Binder mutations on a glutamate synthase surface

The surface that the binder covered, on a glutamate synthase from Bacilli, consisted of several beta strands, neighbouring histidine-rich loops and a short stretch of helix. The binder was a miniprotein of 79 residues. All structures were computed, and every effect came from comparing predicted interfaces rather than from measurement.

Target sequence: MGISFSVLSSGSTGNATIVRNENTTLLIDAGLSARRIEELLREREMTGDEIDGILVTHEHSDHIRGLGAVARKYNLPVYANEQTWEAMNRSIGKIAEENQIVLESHEVKDFGSLRVEPFEISHDAAAPVGIASMMETRS

Starting binder: PRLRIVIYPDGHGGAVVLIAFKDDDGRPFLFIGEFDADDEDEFVSFDFDRDDREPFARVPRRYRPIVEAVLERVERRLR

In silico complex, binder last:
Amino acid sequence: MGISFSVLSSGSTGNATIVRNENTTLLIDAGLSARRIEELLREREMTGDEIDGILVTHEHSDHIRGLGAVARKYNLPVYANEQTWEAMNRSIGKIAEENQIVLESHEVKDFGSLRVEPFEISHDAAAPVGIASMMETRS
Amino acid sequence: PRLRIVIYPDGHGGAVVLIAFKDDDGRPFLFIGEFDADDEDEFVSFDFDRDDREPFARVPRRYRPIVEAVLERVERRLR
């Protein structure tokens, strides 16, 4: 049983991706209105009540535009690092405290049988030096 | 374990990277990250057998450093 990816939308119009395995469905970013995300899910024969959690990669509007509405509608835990939470709180409206979860880069979280680790790659990761930059000293 | 990498541009100078593989316990493992990218790039997807001796042959050159960083992290999780 493997992991499947469904990129609902990407780019300046908004980013949102579904990642799922047999037991778990995660929404990666919610950069579109909740209505639009629901439309895109329907096109793929999915519904929003299948989602077990939302992970946020970045706090720009095209990653979080519908985040608050989706999280509230389906009562979903939202995972982001502390910096992202601080940046997006004013933009997403009220989220129940139990659904505001900090997950830092390089921390591992289990979502049922699916293990997830956020990570960061530096601006120069497109070159071999990018790997060295991730190691922070001589990397 | 089979490795799958998906990369897509996010429309403002970044890209989202998703990496799926099976860890040492045989469980599905997912890395999620963001990096700077050219906004003109399209979606890419790569599947690797972890026994591949030439994994970069199937990776467009512009993504090879990112895939290399990803594979290093995958190897740390497989130890």

The binder's third strand paired with the target backbone from Arg115 to Phe119, while its first two strands lay against target Phe5. Each variant was built on the best design so far, called the baseline, and compared with it. All mutations were in the binder.

Binding was evaluated for Asp36Lys/Ala69Leu/Arg73Lys, which hurt predicted binding. Asp36, on the third strand, had hydrogen-bonded to target His123, and the helical Arg73 to target His106 and the Glu120 backbone. Ala69 had no stable contact. The variant could not be placed reliably, so no new contacts could be read.

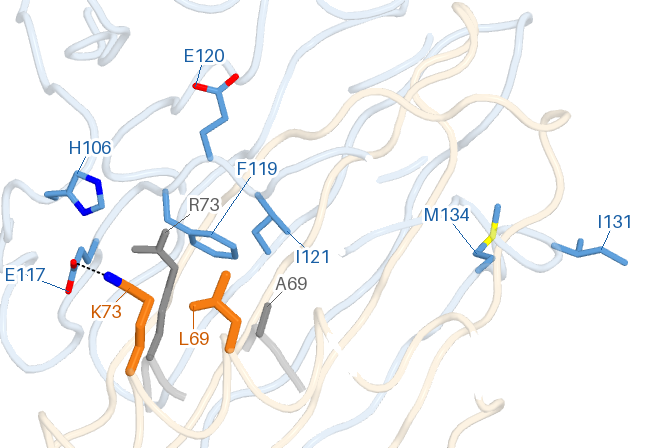
Arg73Lys and Ala69Leu near target His106, Glu117 and Phe119, with old side chains gray, new ones orange and target residues blue. Each close-up shows one of several predicted models, with close polar atoms joined by dashes; a bond that most other predictions lack is treated as absent in the text.

For Gly11Asn/Lys22Tyr/Glu34Ser, predicted binding was weaker than the baseline's, and the binder's position was uncertain. Gly11 and Lys22 had only grazed the target, but Glu34, on the third strand, had hydrogen-bonded to target His58, a reach that serine may have lacked.

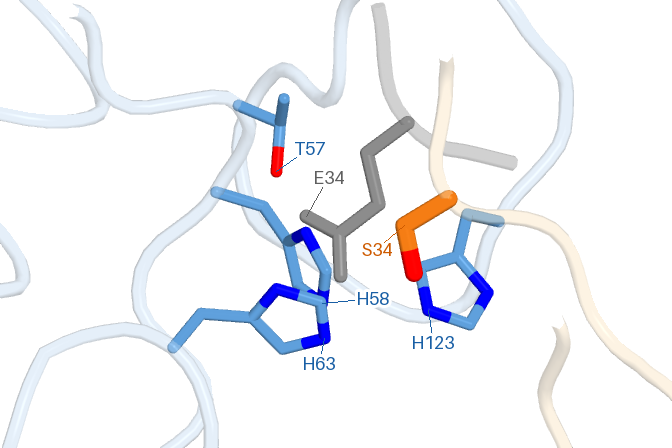
Glu34Ser with target Thr57, His58 and His63.

Ala20Val/Leu30Phe/Glu68Asp was computed to be unfavorable for binding and gave no dependable complex. Ala20 had rested on target Ile3 and Phe5, and Leu30 on target Phe5, Val19 and Val116, while Glu68 had no lasting contact. The larger side chains may have crowded this hydrophobic patch.

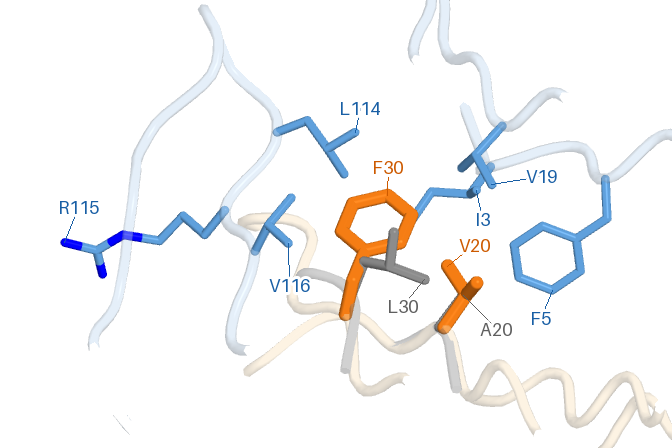
Leu30Phe and Ala20Val with target Ile3, Phe5, Val19 and Val116.

Arg27Lys/Glu68Ala/Arg77Gln impaired predicted binding, again leaving the placement unresolved. Arg27, on the third strand, had formed a salt bridge with target Asp110 and hydrogen bonds to the target backbone at Gly112 and Ser113. The helical Arg77 had paired with target Glu117. Lysine offers fewer hydrogen-bond donors and glutamine no charge, so either change could have mattered.

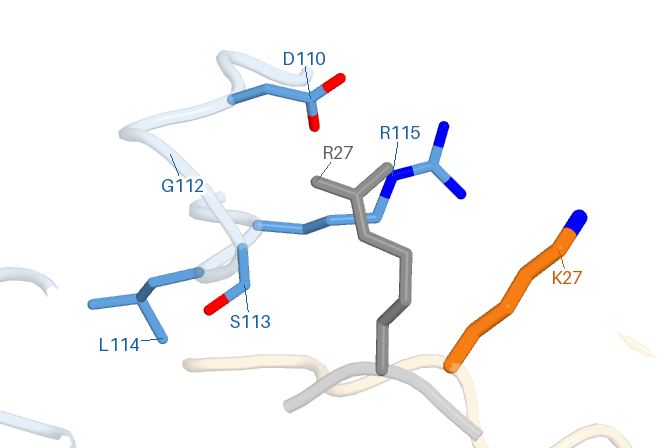
Arg27Lys with target Asp110, Gly112 and Ser113.

The Tyr8Arg/Phe29Trp/Pro65Gly variant was predicted to bind far more strongly than the baseline, and it took over that role. Tyr8, on the first strand, had lain against target Val7 and Ser10 and hydrogen-bonded to target Thr17. Arginine kept the Thr17 bond, added one to the target Ile28 backbone and formed a salt bridge with target Asp29, suggesting that this polar site suited a long, positive side chain.

Trp29 retained the packing against target Val108 and Arg115 but not Glu117, and Gly65 gave up a faint contact with target Ala125. The binder also shifted, bringing its Val16 onto target Thr57 and breaking the bond from its Glu34 to target His58. The gain therefore could not be assigned to arginine alone.

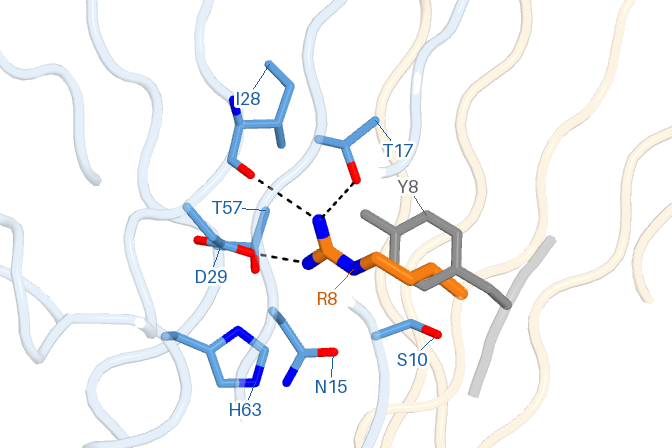
Tyr8Arg with target Thr17, Ile28 and Asp29.

Ile19Trp/Asp41Thr/Arg64Gln was predicted to be highly unfavorable. Trp19 lay against target Phe119 as isoleucine had, and Gln64 picked up target Val129. However, the loop residue Asp41 had hydrogen-bonded with target Ser10 and Ser12 and touched target Gly11, and threonine kept none of this. Releasing that loop plausibly contributed.

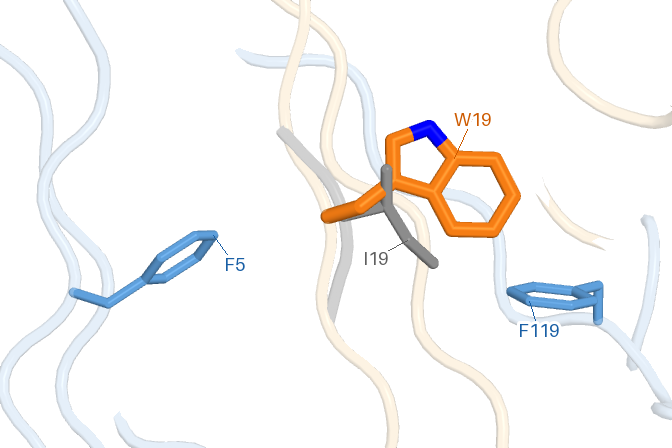
Ile19Trp with target Phe5 and Phe119.

When Val16Glu/Phe56Met/Arg73Ala was evaluated, it badly hurt computed binding, and no trustworthy structure emerged. Glutamate put a charge where Val16 had met target Thr57, and alanine removed the side chain that had engaged target His106, Glu117 and Phe119. Phe56 had made no regular contact.

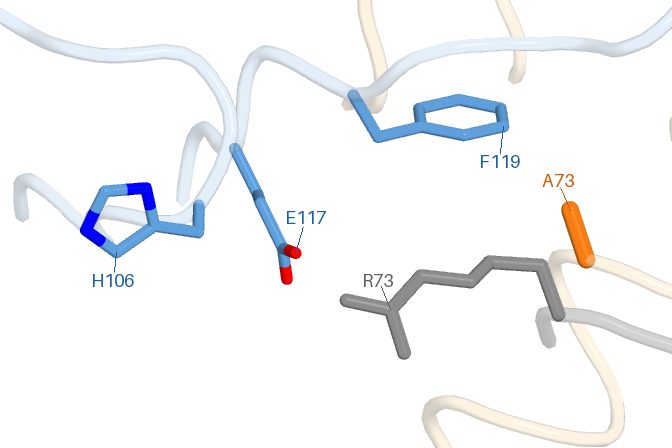
Arg73Ala with target His106, Glu117 and Phe119.

For Val6Trp/Ile32Met/Gly65Ala, modelled binding was much weaker than the baseline's. Trp6 still touched target Phe5, and Ala65 stayed off the target, but the binder moved. Ile32 had paired with the target backbone at Glu117 and Phe119, whereas Met32 paired with target Ile131 and lay against target Thr17 and Ile28. Bulk at position 6 or 32 may have disturbed the strand pairing.

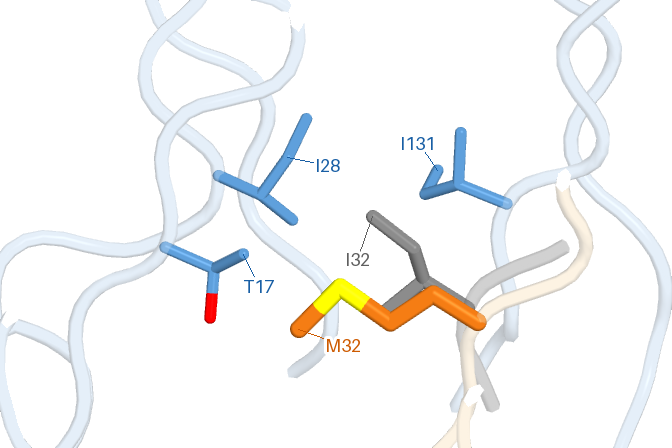
Ile32Met with target Thr17, Ile28 and Ile131.

Pro28Asn/Glu34Leu/Arg73His was very unfavorable for predicted binding and had no credible placement. Pro28 had nestled against target Ile3 and Leu114 within the paired strand, a greasy setting probably ill suited to asparagine. Histidine was also unlikely to preserve the salt bridge from Arg73 to target Glu117. Glu34 had only brushed the target.

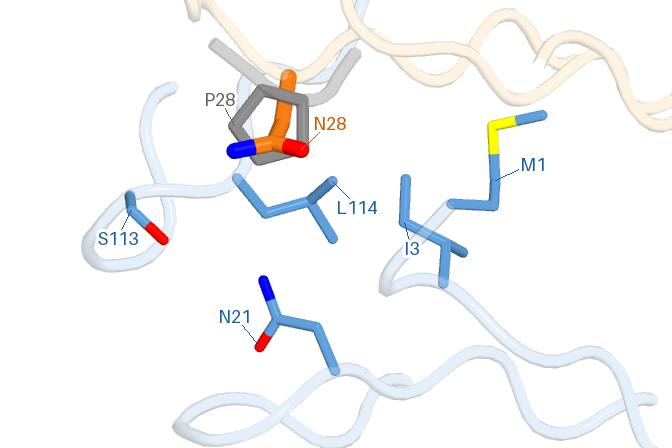
Pro28Asn with target Ile3, Ser113 and Leu114.

Pro9Val/Phe35Leu/Phe56Ile greatly reduced predicted binding, leaving the complex undefined. Pro9 had made a backbone hydrogen bond with target Gly11, and Phe35 had covered target Ile121. Losing proline's rigidity or the broad aromatic ring might have mattered, as might an effect of position 56 on the fold.

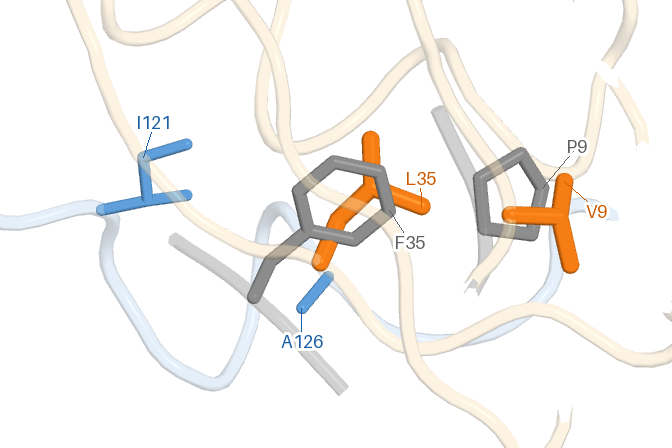
Phe35Leu and Pro9Val with target Ile121 and Ala126.

Binding of Arg4Lys/Val6Asp/Glu68Val was computed to be far weaker than the baseline's, with the binder's location unclear. Arg4 and Val6 had both lain on target Phe5, and Arg4 had also hydrogen-bonded to the target Ile3 backbone. Aspartate probably fitted poorly, since burying a carboxylate against a hydrophobic ring is costly.

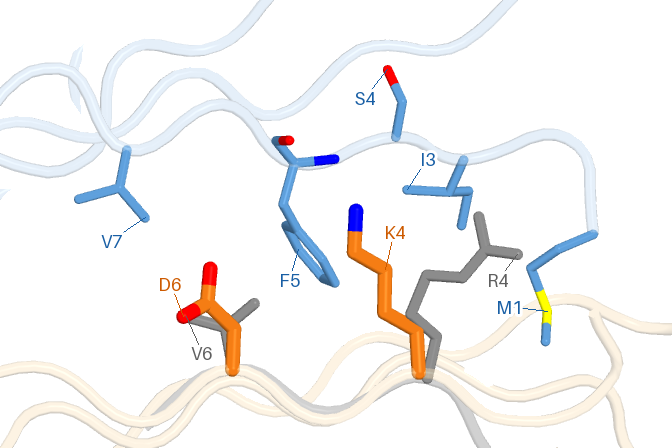
Arg4Lys and Val6Asp with target Ile3, Phe5 and Val7.

Val6Leu/Phe21Ala/Arg62Glu was favorable for predicted binding and became the baseline. Leu6 kept target Phe5 and extended to target Val7. Ala21 dropped a marginal contact with target Met1, and position 62 remained off the interface. Elsewhere, binder Val70 gained contact with target Phe119. Leucine perhaps filled its site better than valine without tryptophan's bulk, although it was not tested alone.

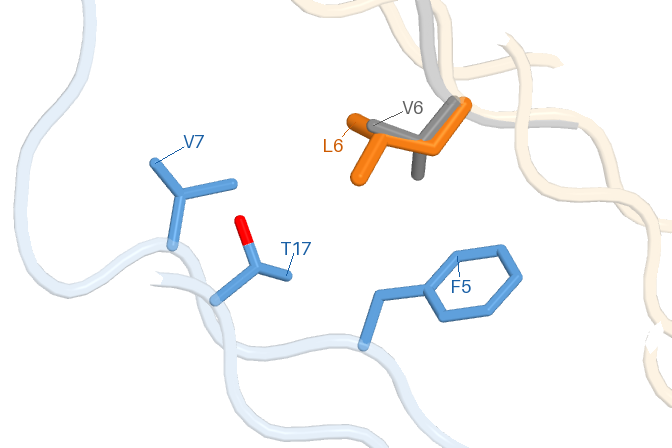
Val6Leu with target Phe5, Val7 and Thr17.

Leu3Ala/Gly33Ala/Arg73Lys neither clearly helped nor hurt predicted binding. Position 3 stayed clear of the target, and Ala33 settled on target Ile121. Lys73 exchanged arginine's bonds with target His106 and Glu117 for contacts with target Phe119 and the Glu120 backbone. Lysine was thus tolerable here, which suggested that it did not by itself explain the earlier loss with Asp36Lys/Ala69Leu/Arg73Lys.

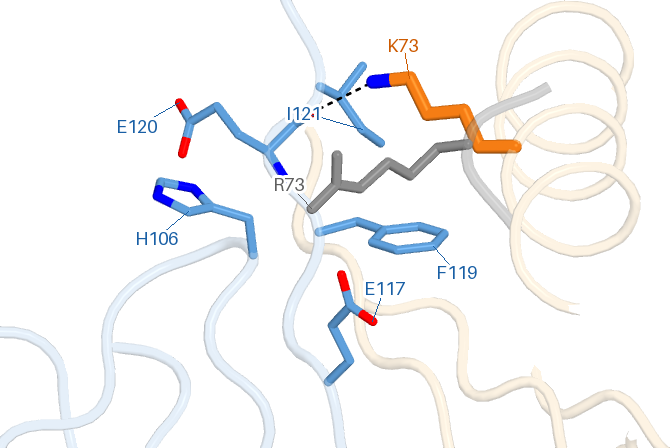
Arg73Lys with target His106, Glu117, Phe119 and Glu120.

For Leu3Ala/Val16Thr/Arg61Glu, expected binding was on par with the baseline's. Positions 3 and 61 lay away from the target. Threonine, shaped like valine but more polar, only skimmed target Thr57, and binder Ile19 lost target Phe119, so these contacts appeared to allow some loosening.

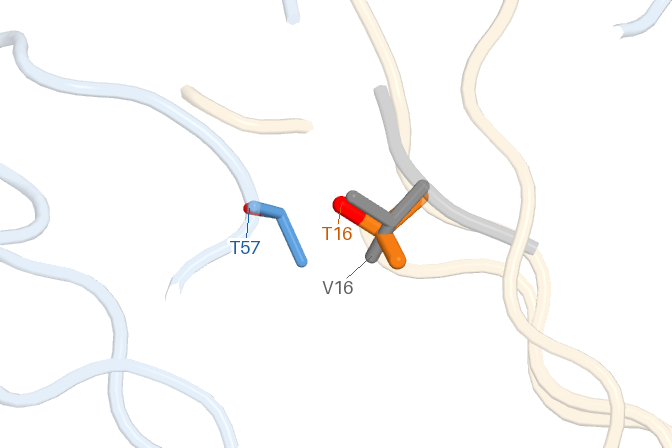
Val16Thr with target Thr57.

Phe31Tyr/Glu34Thr/Glu68Arg was strongly unfavorable for modelled binding. Tyr31 lay on target Glu117 and Phe119 as phenylalanine had, Thr34 was as peripheral as glutamate, and Arg68 found no partner. The contacts did not explain the drop.

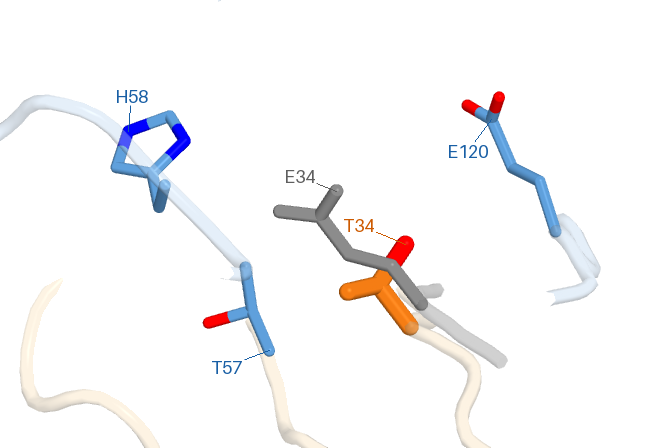
Glu34Thr with target Thr57, His58 and Glu120.

Binding was evaluated for Asp36Pro/Ser45Glu/Ile66Val, which made little predicted difference. Asp36 no longer held the target in this baseline, and Ser45 had not either. Pro36 now touched target His123 and Glu45 touched target Phe5, while Val66 preserved the helix's contact with target Ala126. Added contacts evidently did not guarantee a gain.

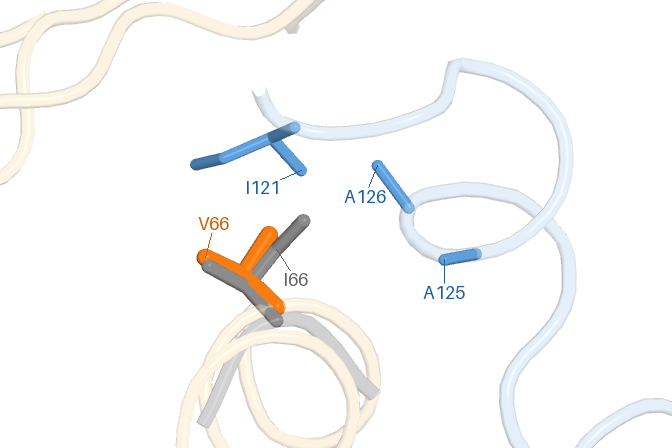
Ile66Val with target Ile121, Ala125 and Ala126.

Arg27Thr/Asp38Pro/Arg73Lys had much weaker predicted binding than the baseline and no reliable structure. Asp38 had no persistent contact, and Lys73 had been tolerated on this baseline. Suspicion therefore fell on threonine, too short and uncharged to replace the bonds from Arg27 to target Asp110, Gly112 and Ser113, although proline could also have distorted its loop.

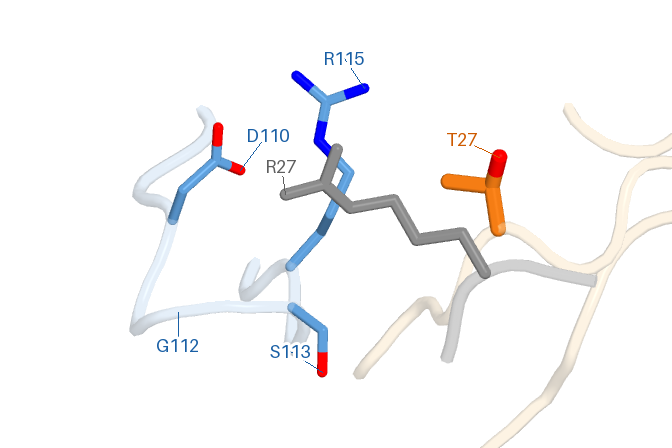
Arg27Thr with target Asp110, Gly112, Ser113 and Arg115.

The best design overall carried Val6Leu/Tyr8Arg/Pro65Gly together with Phe21Ala/Phe29Trp/Arg62Glu. It was predicted to bind far better than the starting design, with a confidently modelled interface.

Final binder: PRLRILIRPDGHGGAVVLIAAKDDDGRPWLFIGEFDADDEDEFVSFDFDRDDREPFARVPREYRGIVEAVLERVERRLR

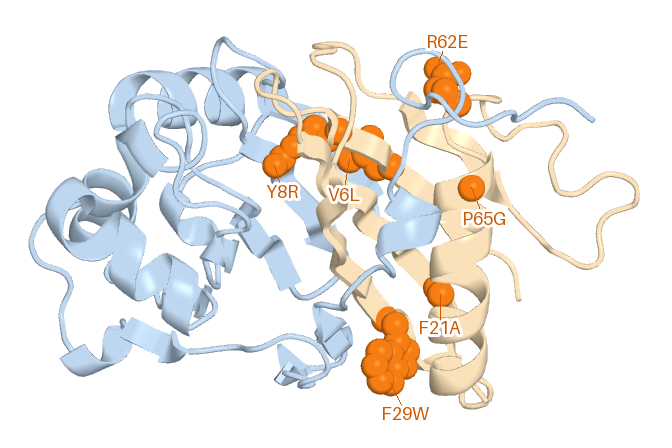
The whole final complex, with the target pale blue, the binder pale orange and side chains that differ from the start as orange spheres.

Although mutations were always tested in groups, the predictions favored a consistent arrangement. Binder Pro28, Leu30 and Ile32 paired with the target backbone from Arg115 to Phe119. The hydrophobic patch around target Phe5 suited small to medium nonpolar side chains, namely Leu6, Leu18, Ala20 and Leu30, while aromatic residues at binder positions 29, 31 and 35 covered target Val108, Phe119 and Ile121.

Around this core, the predictions favored binder Arg8 facing target Asp29, binder Arg27 facing target Asp110, and binder Asp41 holding the target loop from Ser10 to Ser12. A long, positive side chain suited position 73, with Arg77 nearby at target Glu117. The changes to avoid, each seen only in variants predicted to be weaker, were charge or great bulk at position 6, enlargement at 20 or 30, and replacement of Arg27, Pro28, Ile32 or Asp41. Every variant that replaced Glu34 also fared worse, even when its contacts gave no reason.